Let's begin with the surface the binder covered: helical faces, a short strand and a long loop near the C-terminus, all rich in aromatic side chains. It belongs to a DUF1330 domain-containing protein from Sphingomonadales, and the binder was an antibody Fv.

Here is the target: MAHDQQRAEVDRNYDAFTRSLGGILAAHRDQFALMRSGGIVAYFDKPGDAYREGVSRYPDMIFSIQEVTDEPIDLGFWSHVAHD

And here is the starting design: VH: EVQLVESGGGLVQPGGSLRLSCAASGFTLSDYDMNWVRQAPGKGLEWVGEIRLGIKTTTTHYAESVKGRFTISRDDSKNSLYLQMNSLKTEDTAVYYCARALYLFYGYPPTSYSLDPWGQGTTVTVSS VL: DIVMTQTPLSLSVTPGQPASISCKSSQSLEDIFDLDALNWVLQKPGQSPQRLIYEASNRASGVPDRFSGSGSGTDFTLKISRVEAEDVGVYYCMQSLGPLTFGQGTKLEIK

Modelled complex:
């Protein structure tokens, strides 16, 4: 149940992020956006700070964190799946 | 209650093929990343491969020892995961488990995850 | 591949006594969120594996509080404060930072 809500939240946030990307990239490249309900709540330089703020604001864990980049999701901490 | 049940194991000769099934209940399998893990008799756990949800597509990945011989797939209408095993070798003899990935939270990039639940396992014996 | 090394590989413990299992990884398991991608899995005799500890120190639902996980980076420890007969089995550490790898397992037996 909570996982289904989390997945729906991620999908909604990702769609909103992709629509916003052109407008935010110059100012926020390589930052991490904390997202809730299809909106950007705040930007952070460190993803750990975004996570801690997300947990603090949203104890239900219904939020997502989105790296502000126009590059494919190929970060090293993703499993080899994302980079293969 | 979330549950995974593997089936399709059996005795097969080297070079043969076998298809394992993993039926999920209590959750929608296509909403989760899924893994196959095996355990040879008297040995530890060994990752076999995974099927992951990407942004717009699903992807599969395999341990080097099975790459090119094993294929993971799923059937959403049956809420089931499959492992097609071809060109089987005696070292593929093991109990095979499917397991669901649980992430602490979701996003891009993703967090670490654990495996829960695990199925009960199905035994594959590759022998002359 | 990230190599996971457990010590000891075998423990024989008198009921009521503590047990401690070490897991070391060949590289840091800390992800970009400052979370450790380290899990503990228990396989009781004749059973399938089950989740015990996730994120290095969080107990899975239904796991007694005599189990505790600690550590960070490359060095992790599972402790059982007072071993009971139902705790027998093989304990595995598992990392999920890269392609999944497991430690060799630590067999816990009652003396």
């Amino acid at each position: 149940m909570a996982h289904d809500q989390q997945r729906a939240e991620v999908d909604r946030n990702y769609d909103a992020f992709t629509r916003s990307l052109g407008g935010i990239l110059a100012a926020h490249r390589d930052q991490f956006a904390l997202m809730r309900s299809g909106g950007i709540v705040a930007y952070f330089d460190k993803p750990g700070d975004a996570y801690r703020e997300g947990v603090s604001r949203y104890p239900d864990m219904i939020f997502s964190i989105q790296e502000v980049t126009d590059e494919p999701i190929d970060l090293g901490f993703w499993s080899h799946v994302a980079h293969d | 209650e979330v549950q995974l049940v593997e089936s399709g194991g059996g005795l097969v000769q080297p070079g043969g093929s076998l298809r394992l099934s993993c039926a999920a209940s209590g959750f929608t399998l296509s909403d989760y990343d899924m893994n196959w893990v095996r355990q040879a008799p008297g040995k530890g756990l060994e990752w076999v491969g995974e099927i992951r949800l990407g942004i717009k597509t699903t992807t599969t990945h395999y341990a080097e020892s099975v790459k090119g011989r094993f294929t993971i797939s799923r059937d959403d209408s049956k809420n089931s995961l499959y492992l097609q095993m071809n060109s089987l070798k005696t070292e593929d003899t093991a109990v095979y488990y499917c397991a669901r990935a649980l992430y602490l939270f979701y996003g891009y990039p993703p967090t670490s995850y654990s495996l829960d639940p695990w199925g009960q396992g199905t035994t594959v014996t590759v022998s002359s | 591949d990230i190599v996971m090394t457990q010590t000891p590989l075998s423990l024989s413990v008198t009921p009521g006594q503590p047990a401690s299992i070490s897991c070391k990884s060949s590289q840091s398991l800390e992800d970009i969120f400052d979370l450790d991608a380290l899990n503990w899995v228990l396989q009781k005799p004749g059973q399938s594996p089950q989740r015990l500890i996730y994120e290095a120190s969080n107990r899975a639902s239904g796991v007694p509080d005599r189990f505790s996980g600690s550590g960070s980076g490359t060095d992790f420890t599972l402790k059982i404060s007072r071993v009971e007969a139902e705790d027998v089995g093989v304990y595995y550490c598992m990392q999920s930072l890269g392609p999944l790898t497991f430690g060799q397992g630590t067999k816990l037996e009652i003396k």

Every structure and binding outcome here was predicted by computer, and none was measured. I'll prefix heavy-chain residues with H: and light-chain residues with L:, leaving target residues bare. Numbering runs sequentially along each chain.

## Variant 1: H:R52A

Incorporating H:R52A left predicted affinity about the same. The arginine in CDR-H2 had rested against Ser79, while alanine found no lasting partner. New contacts elsewhere, with Leu75 and His80, may have compensated. The starting design remained the current lead.

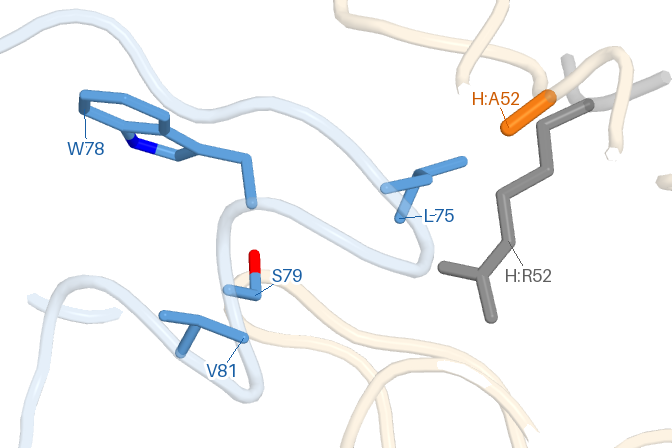
H:R52A beside Leu75, Trp78, Ser79 and Val81, with the old side chain gray, the new one orange and target residues blue. These views use one predicted model apiece and draw its polar contacts as dashes; the text follows the consensus of the predictions, so the two can differ.

## Variant 2: H:D31S/H:D33S/H:Y106I/L:F33Y

With H:D31S/H:D33S/H:Y106I/L:F33Y present, the binder's modelled hold tightened. H:Ser31 gave up hydrogen bonds to His3 and Arg7 but removed a negative charge near Asp4, perhaps easing repulsion. H:Ile106 lost tyrosine's hydrogen bond to His3 and lay against His3, Arg7 and Val10. L:Tyr33 kept Pro47 and Ile65, and H:Ser33, like the aspartate, had no stable partner.

The binder also shifted, pairing H:Lys56 with Asp15. We can't credit any single mutation, and all four went forward in the current lead.

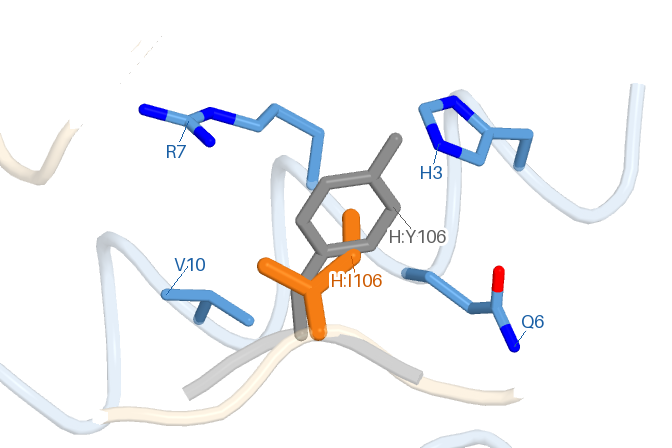
H:Y106I with His3, Gln6, Arg7 and Val10.

## Variant 3: H:I106W

Next came the binder carrying H:I106W, which roughly matched the current lead in predicted binding. Tryptophan kept isoleucine's contacts on the N-terminal helix, reached Gln6 and hydrogen-bonded to His3. Those additions brought no clear benefit, so isoleucine stayed.

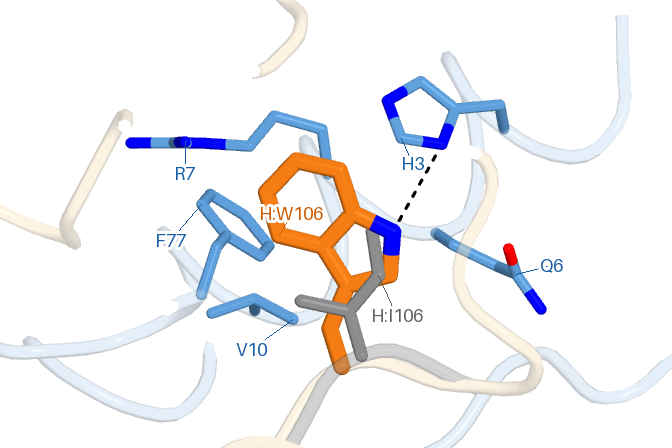
H:I106W among His3, Gln6, Arg7, Val10 and Phe77.

## Variant 4: L:L35P

Carrying L:L35P, the binder formed a far weaker predicted interaction than the current lead. This CDR-L1 leucine had leaned on Tyr51, and with proline the binder could not be placed reliably. Proline restricts the backbone and lacks an amide hydrogen, so it may have distorted the loop. Leucine stayed.

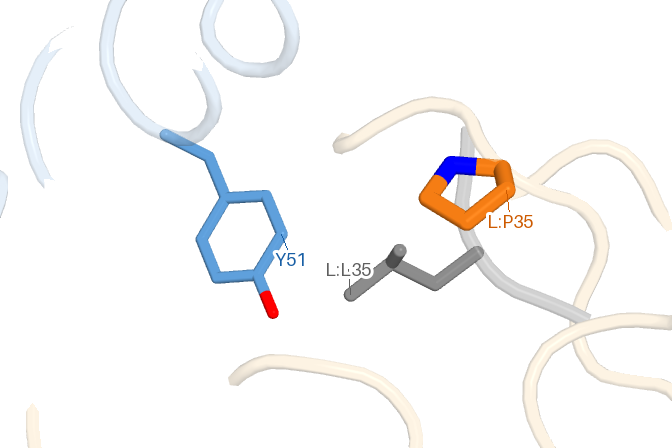
L:L35P next to Tyr51.

## Variant 5: L:Y33H

For L:Y33H, the direction of predicted binding was steeply downward. Tyrosine had covered Pro47 and Ile65, whereas histidine gave no trustworthy binding arrangement. A smaller, more polar ring probably suited that hydrophobic patch poorly, and it was dropped.

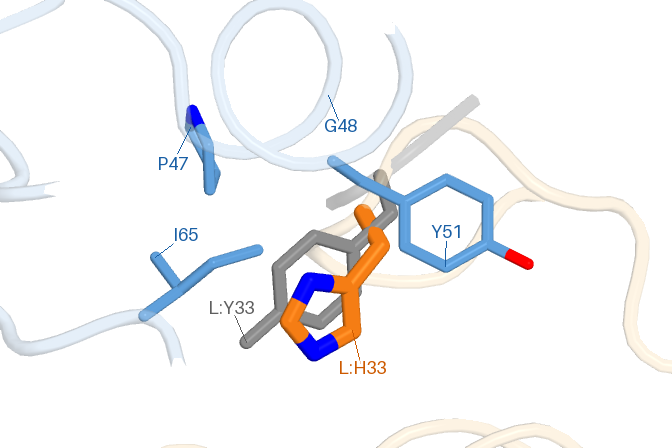
L:Y33H with Pro47, Gly48, Tyr51 and Ile65.

## Variant 6: H:Y32W

Incorporating H:Y32W made little difference to computed affinity. The binder moved, but either CDR-H1 ring sat against His3, suggesting that tyrosine already supplied enough aromatic surface. The current lead stood.

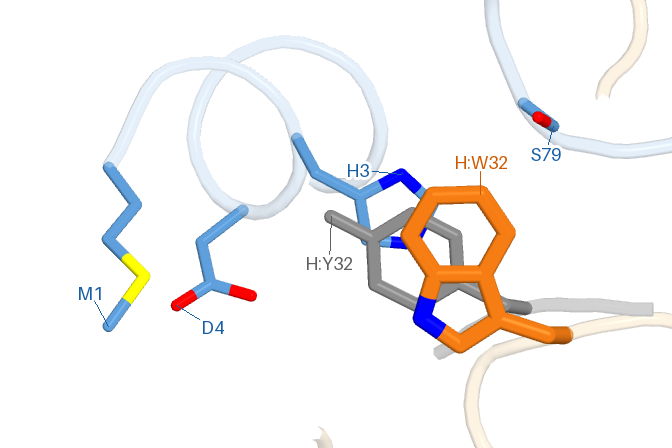
H:Y32W near Met1, His3, Asp4 and Ser79.

## Variant 7: H:L104D

Once H:L104D was present, the predicted grip tightened. This CDR-H3 leucine had only grazed Gln6, Tyr51 and Met61. Aspartate settled against Met61 and formed a backbone-mediated hydrogen bond with Gln6. Meanwhile L:Tyr33 gained Tyr51, and H:Ile106 lost His3. My reading is that a polar residue suited a spot where leucine buried little. This became the current lead.

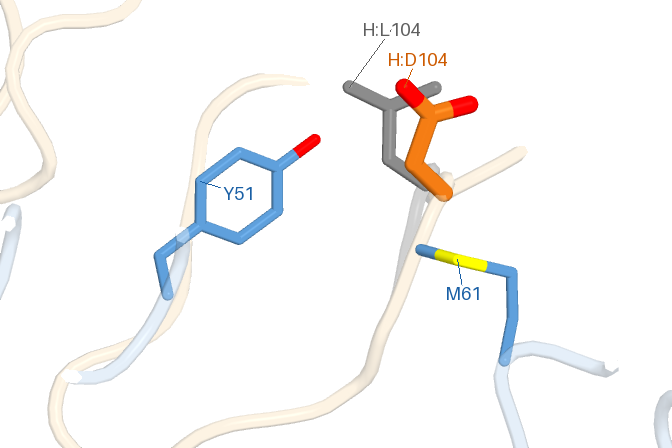
H:L104D beside Tyr51 and Met61.

## Variant 8: H:G54K/H:Y108F/L:I32L/L:Y33F

The binder bearing H:G54K/H:Y108F/L:I32L/L:Y33F fell far short of the current lead in predicted binding. In a shifted complex, H:Lys54 lost glycine's backbone hydrogen bond to Arg7. H:Phe108 met Leu75, abandoning Val10 and the backbone pairing with Ile65 and Glu67. L:Leu32 loosened from Pro47, although L:Phe33 kept its partners and added Phe77. The lost backbone bonds are plausible culprits, but no mutation was isolated, and none was kept.

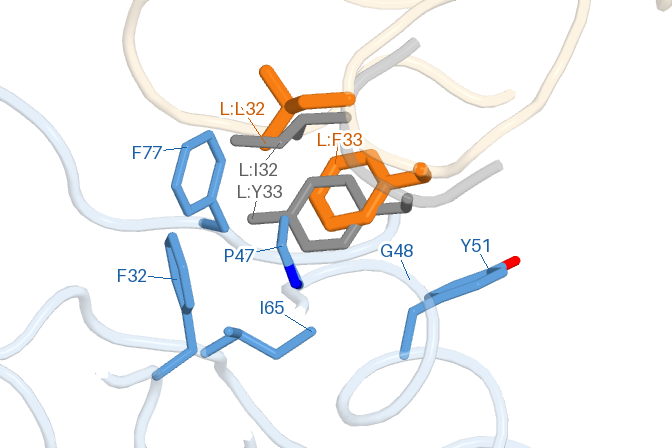
L:Y33F/L:I32L with Phe32, Pro47, Tyr51, Ile65 and Phe77.

## Variant 9: H:G54K/H:D104F/H:I106W/L:Y33F

Carrying H:G54K/H:D104F/H:I106W/L:Y33F, the binder made a weaker modelled interaction. H:Lys54 traded Arg7 for a salt bridge with Asp74, H:Phe104 left Gln6 and Met61 for His80, and H:Trp106 left Val10 for Trp78. L:Phe33 kept Pro47 but exchanged Tyr51 and Ile65 for Trp78. You can follow the drift toward the C-terminal loop, which apparently did not repay the losses. The set was discarded.

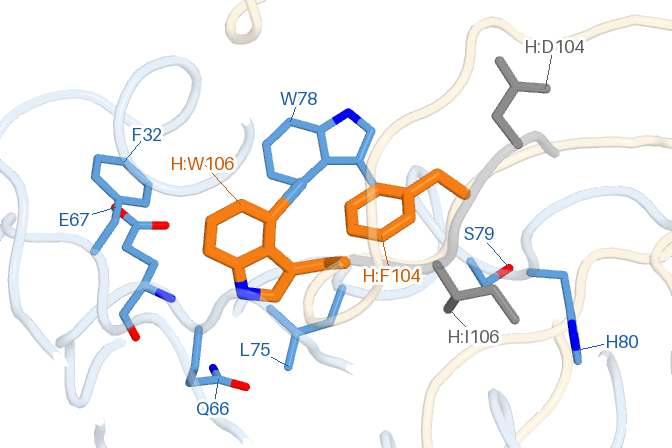
H:I106W/H:D104F near Leu75, Trp78, Ser79 and His80, with the old binder laid onto the new pose.

## Variant 10: H:F105S

For H:F105S, predicted binding went down. Phenylalanine had nestled among Tyr51, Phe63 and Ile65, while serine merely brushed Met61. A small polar side chain presumably left that hydrophobic patch uncovered, so phenylalanine stayed.

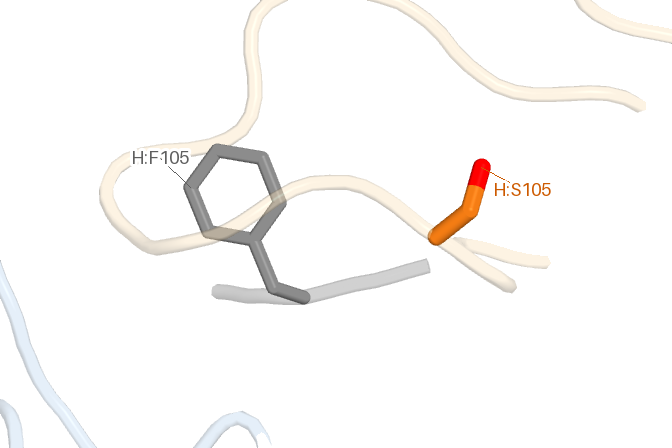
H:F105S, with the old binder laid onto the new pose and no target residue close enough to draw.

## Variant 11: H:S31G/H:G107L/L:D34N/L:G98N

Incorporating H:S31G/H:G107L/L:D34N/L:G98N reduced predicted affinity. As the binder shifted, H:Gly31 gained a backbone hydrogen bond to His3, and H:Leu107 reached Tyr51, Phe63 and Ile65, where glycine had hardly made contact. L:Asn98 remained peripheral. However, L:Asn34 turned a salt bridge with Arg52 into a hydrogen bond. That loss, or losing a flexible glycine in CDR-H3, may have outweighed the gains. The current lead stood.

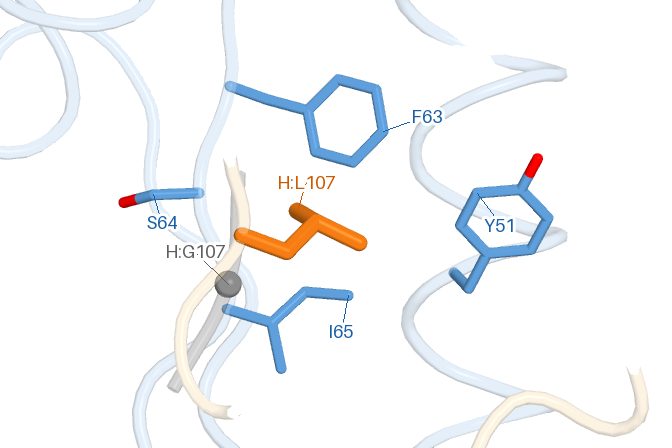
H:G107L against Tyr51, Phe63, Ser64 and Ile65.

## Variant 12: H:Y108R

With H:Y108R present, the computed hold loosened. Arginine preserved the backbone pairing with Ile65 and Glu67 but lay against Ile73 instead of Val10. Even new hydrogen bonds to His80 elsewhere did not compensate, which suggests that the tyrosine side chain itself mattered. It was retained.

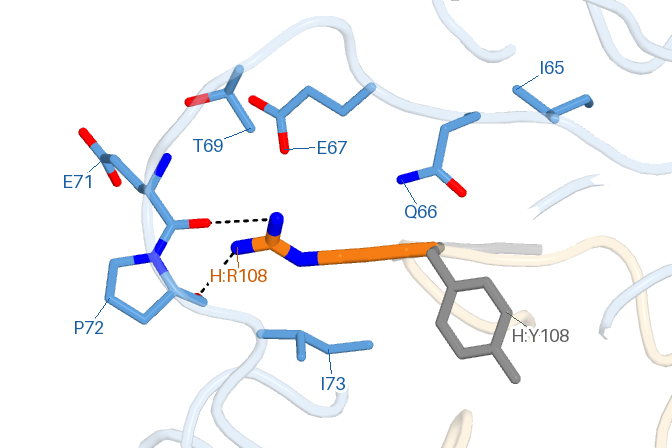
H:Y108R alongside Ile65, Gln66, Glu67 and Ile73.

## Variant 13: H:L102S

Then came the binder carrying H:L102S, which outperformed the current lead in predicted binding and replaced it. Neither residue steadily touched the target, so direct contacts don't explain this.

Serine may have let CDR-H3 settle differently, because the complex rearranged. H:Phe105 now lay along His3, Gln6 and Arg7, while H:Ile106 took over Tyr51, Phe63 and the backbone pairing with Ile65. The salt bridge from H:Lys56 to Asp15 disappeared.

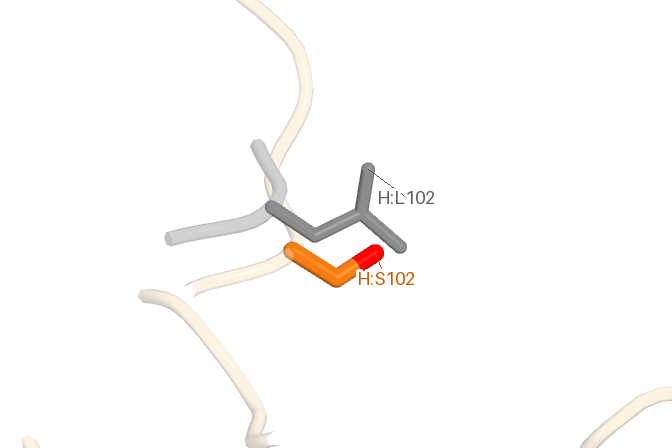
H:L102S, with no target residue close enough to draw.

## Variant 14: H:R52L

Carrying H:R52L, the binder formed a predicted interaction about equal to the current lead's. Arginine had rested on Trp78, whereas leucine only skimmed that loop. A new hydrogen bond from H:Glu50 to His80 possibly offset the loss. Arginine stayed.

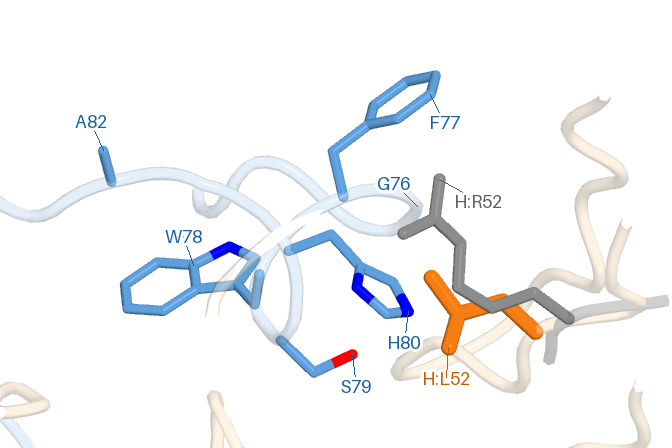
H:R52L near Gly76, Phe77, Trp78, Ser79 and His80.

## Variant 15: H:S31V/H:I55N/L:E55L/L:G98S

For H:S31V/H:I55N/L:E55L/L:G98S, predicted binding headed sharply downward. H:Val31 lost the backbone hydrogen bond to His3, H:Asn55 kept Leu75, and the light-chain mutations removed faint contacts with Tyr51 and Val81. The binder moved, restoring H:Tyr108's backbone pairing but pulling H:Asp104 and H:Phe105 off Gln6. That separation may explain the drop, though we can't pin it on one mutation. None was kept.

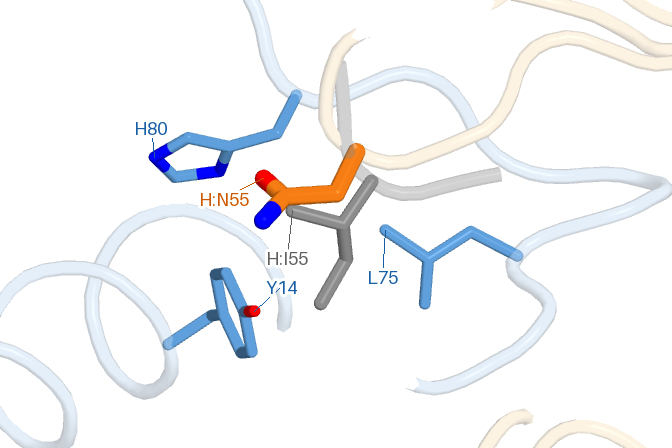
H:I55N with Tyr14, Leu75 and His80, the old binder laid onto the new pose.

## What this target wants

So the best design was variant 13, carrying H:D31S/H:D33S/H:L102S/H:L104D/H:Y106I/L:F33Y. Its predicted binding was far better than the starting design's, with moderate confidence in the modelled interface.

Here is its sequence: VH: EVQLVESGGGLVQPGGSLRLSCAASGFTLSSYSMNWVRQAPGKGLEWVGEIRLGIKTTTTHYAESVKGRFTISRDDSKNSLYLQMNSLKTEDTAVYYCARASYDFIGYPPTSYSLDPWGQGTTVTVSS VL: DIVMTQTPLSLSVTPGQPASISCKSSQSLEDIYDLDALNWVLQKPGQSPQRLIYEASNRASGVPDRFSGSGSGTDFTLKISRVEAEDVGVYYCMQSLGPLTFGQGTKLEIK

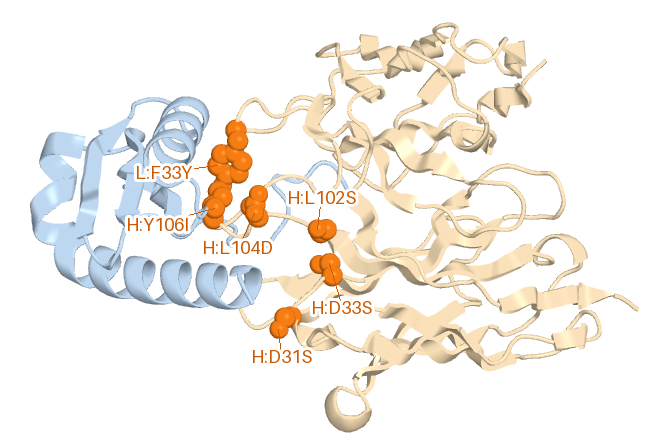
The whole final complex, target pale blue and binder pale orange, with side chains that differ from the start as orange spheres.

What should you take home? The predictions favored hydrophobic cover over Pro47, Tyr51, Phe63 and Ile65, supplied by L:Tyr33, L:Leu35 and H:Ile106, along with backbone pairing to Ile65. They favored aromatic rings at H:105 and H:108, aspartate at H:104 beside Gln6, and a small polar residue at H:102. The salt bridge from L:Asp34 to Arg52 looked worth keeping, though it was never tested alone.

They disfavored proline at L:35, histidine at L:33, serine at H:105 and arginine at H:108. Tryptophan at H:32 or H:106 bought nothing, and H:52 tolerated substitution. Added contacts alone were a poor guide to predicted affinity, so always ask what the rest of the interface gave up to make them.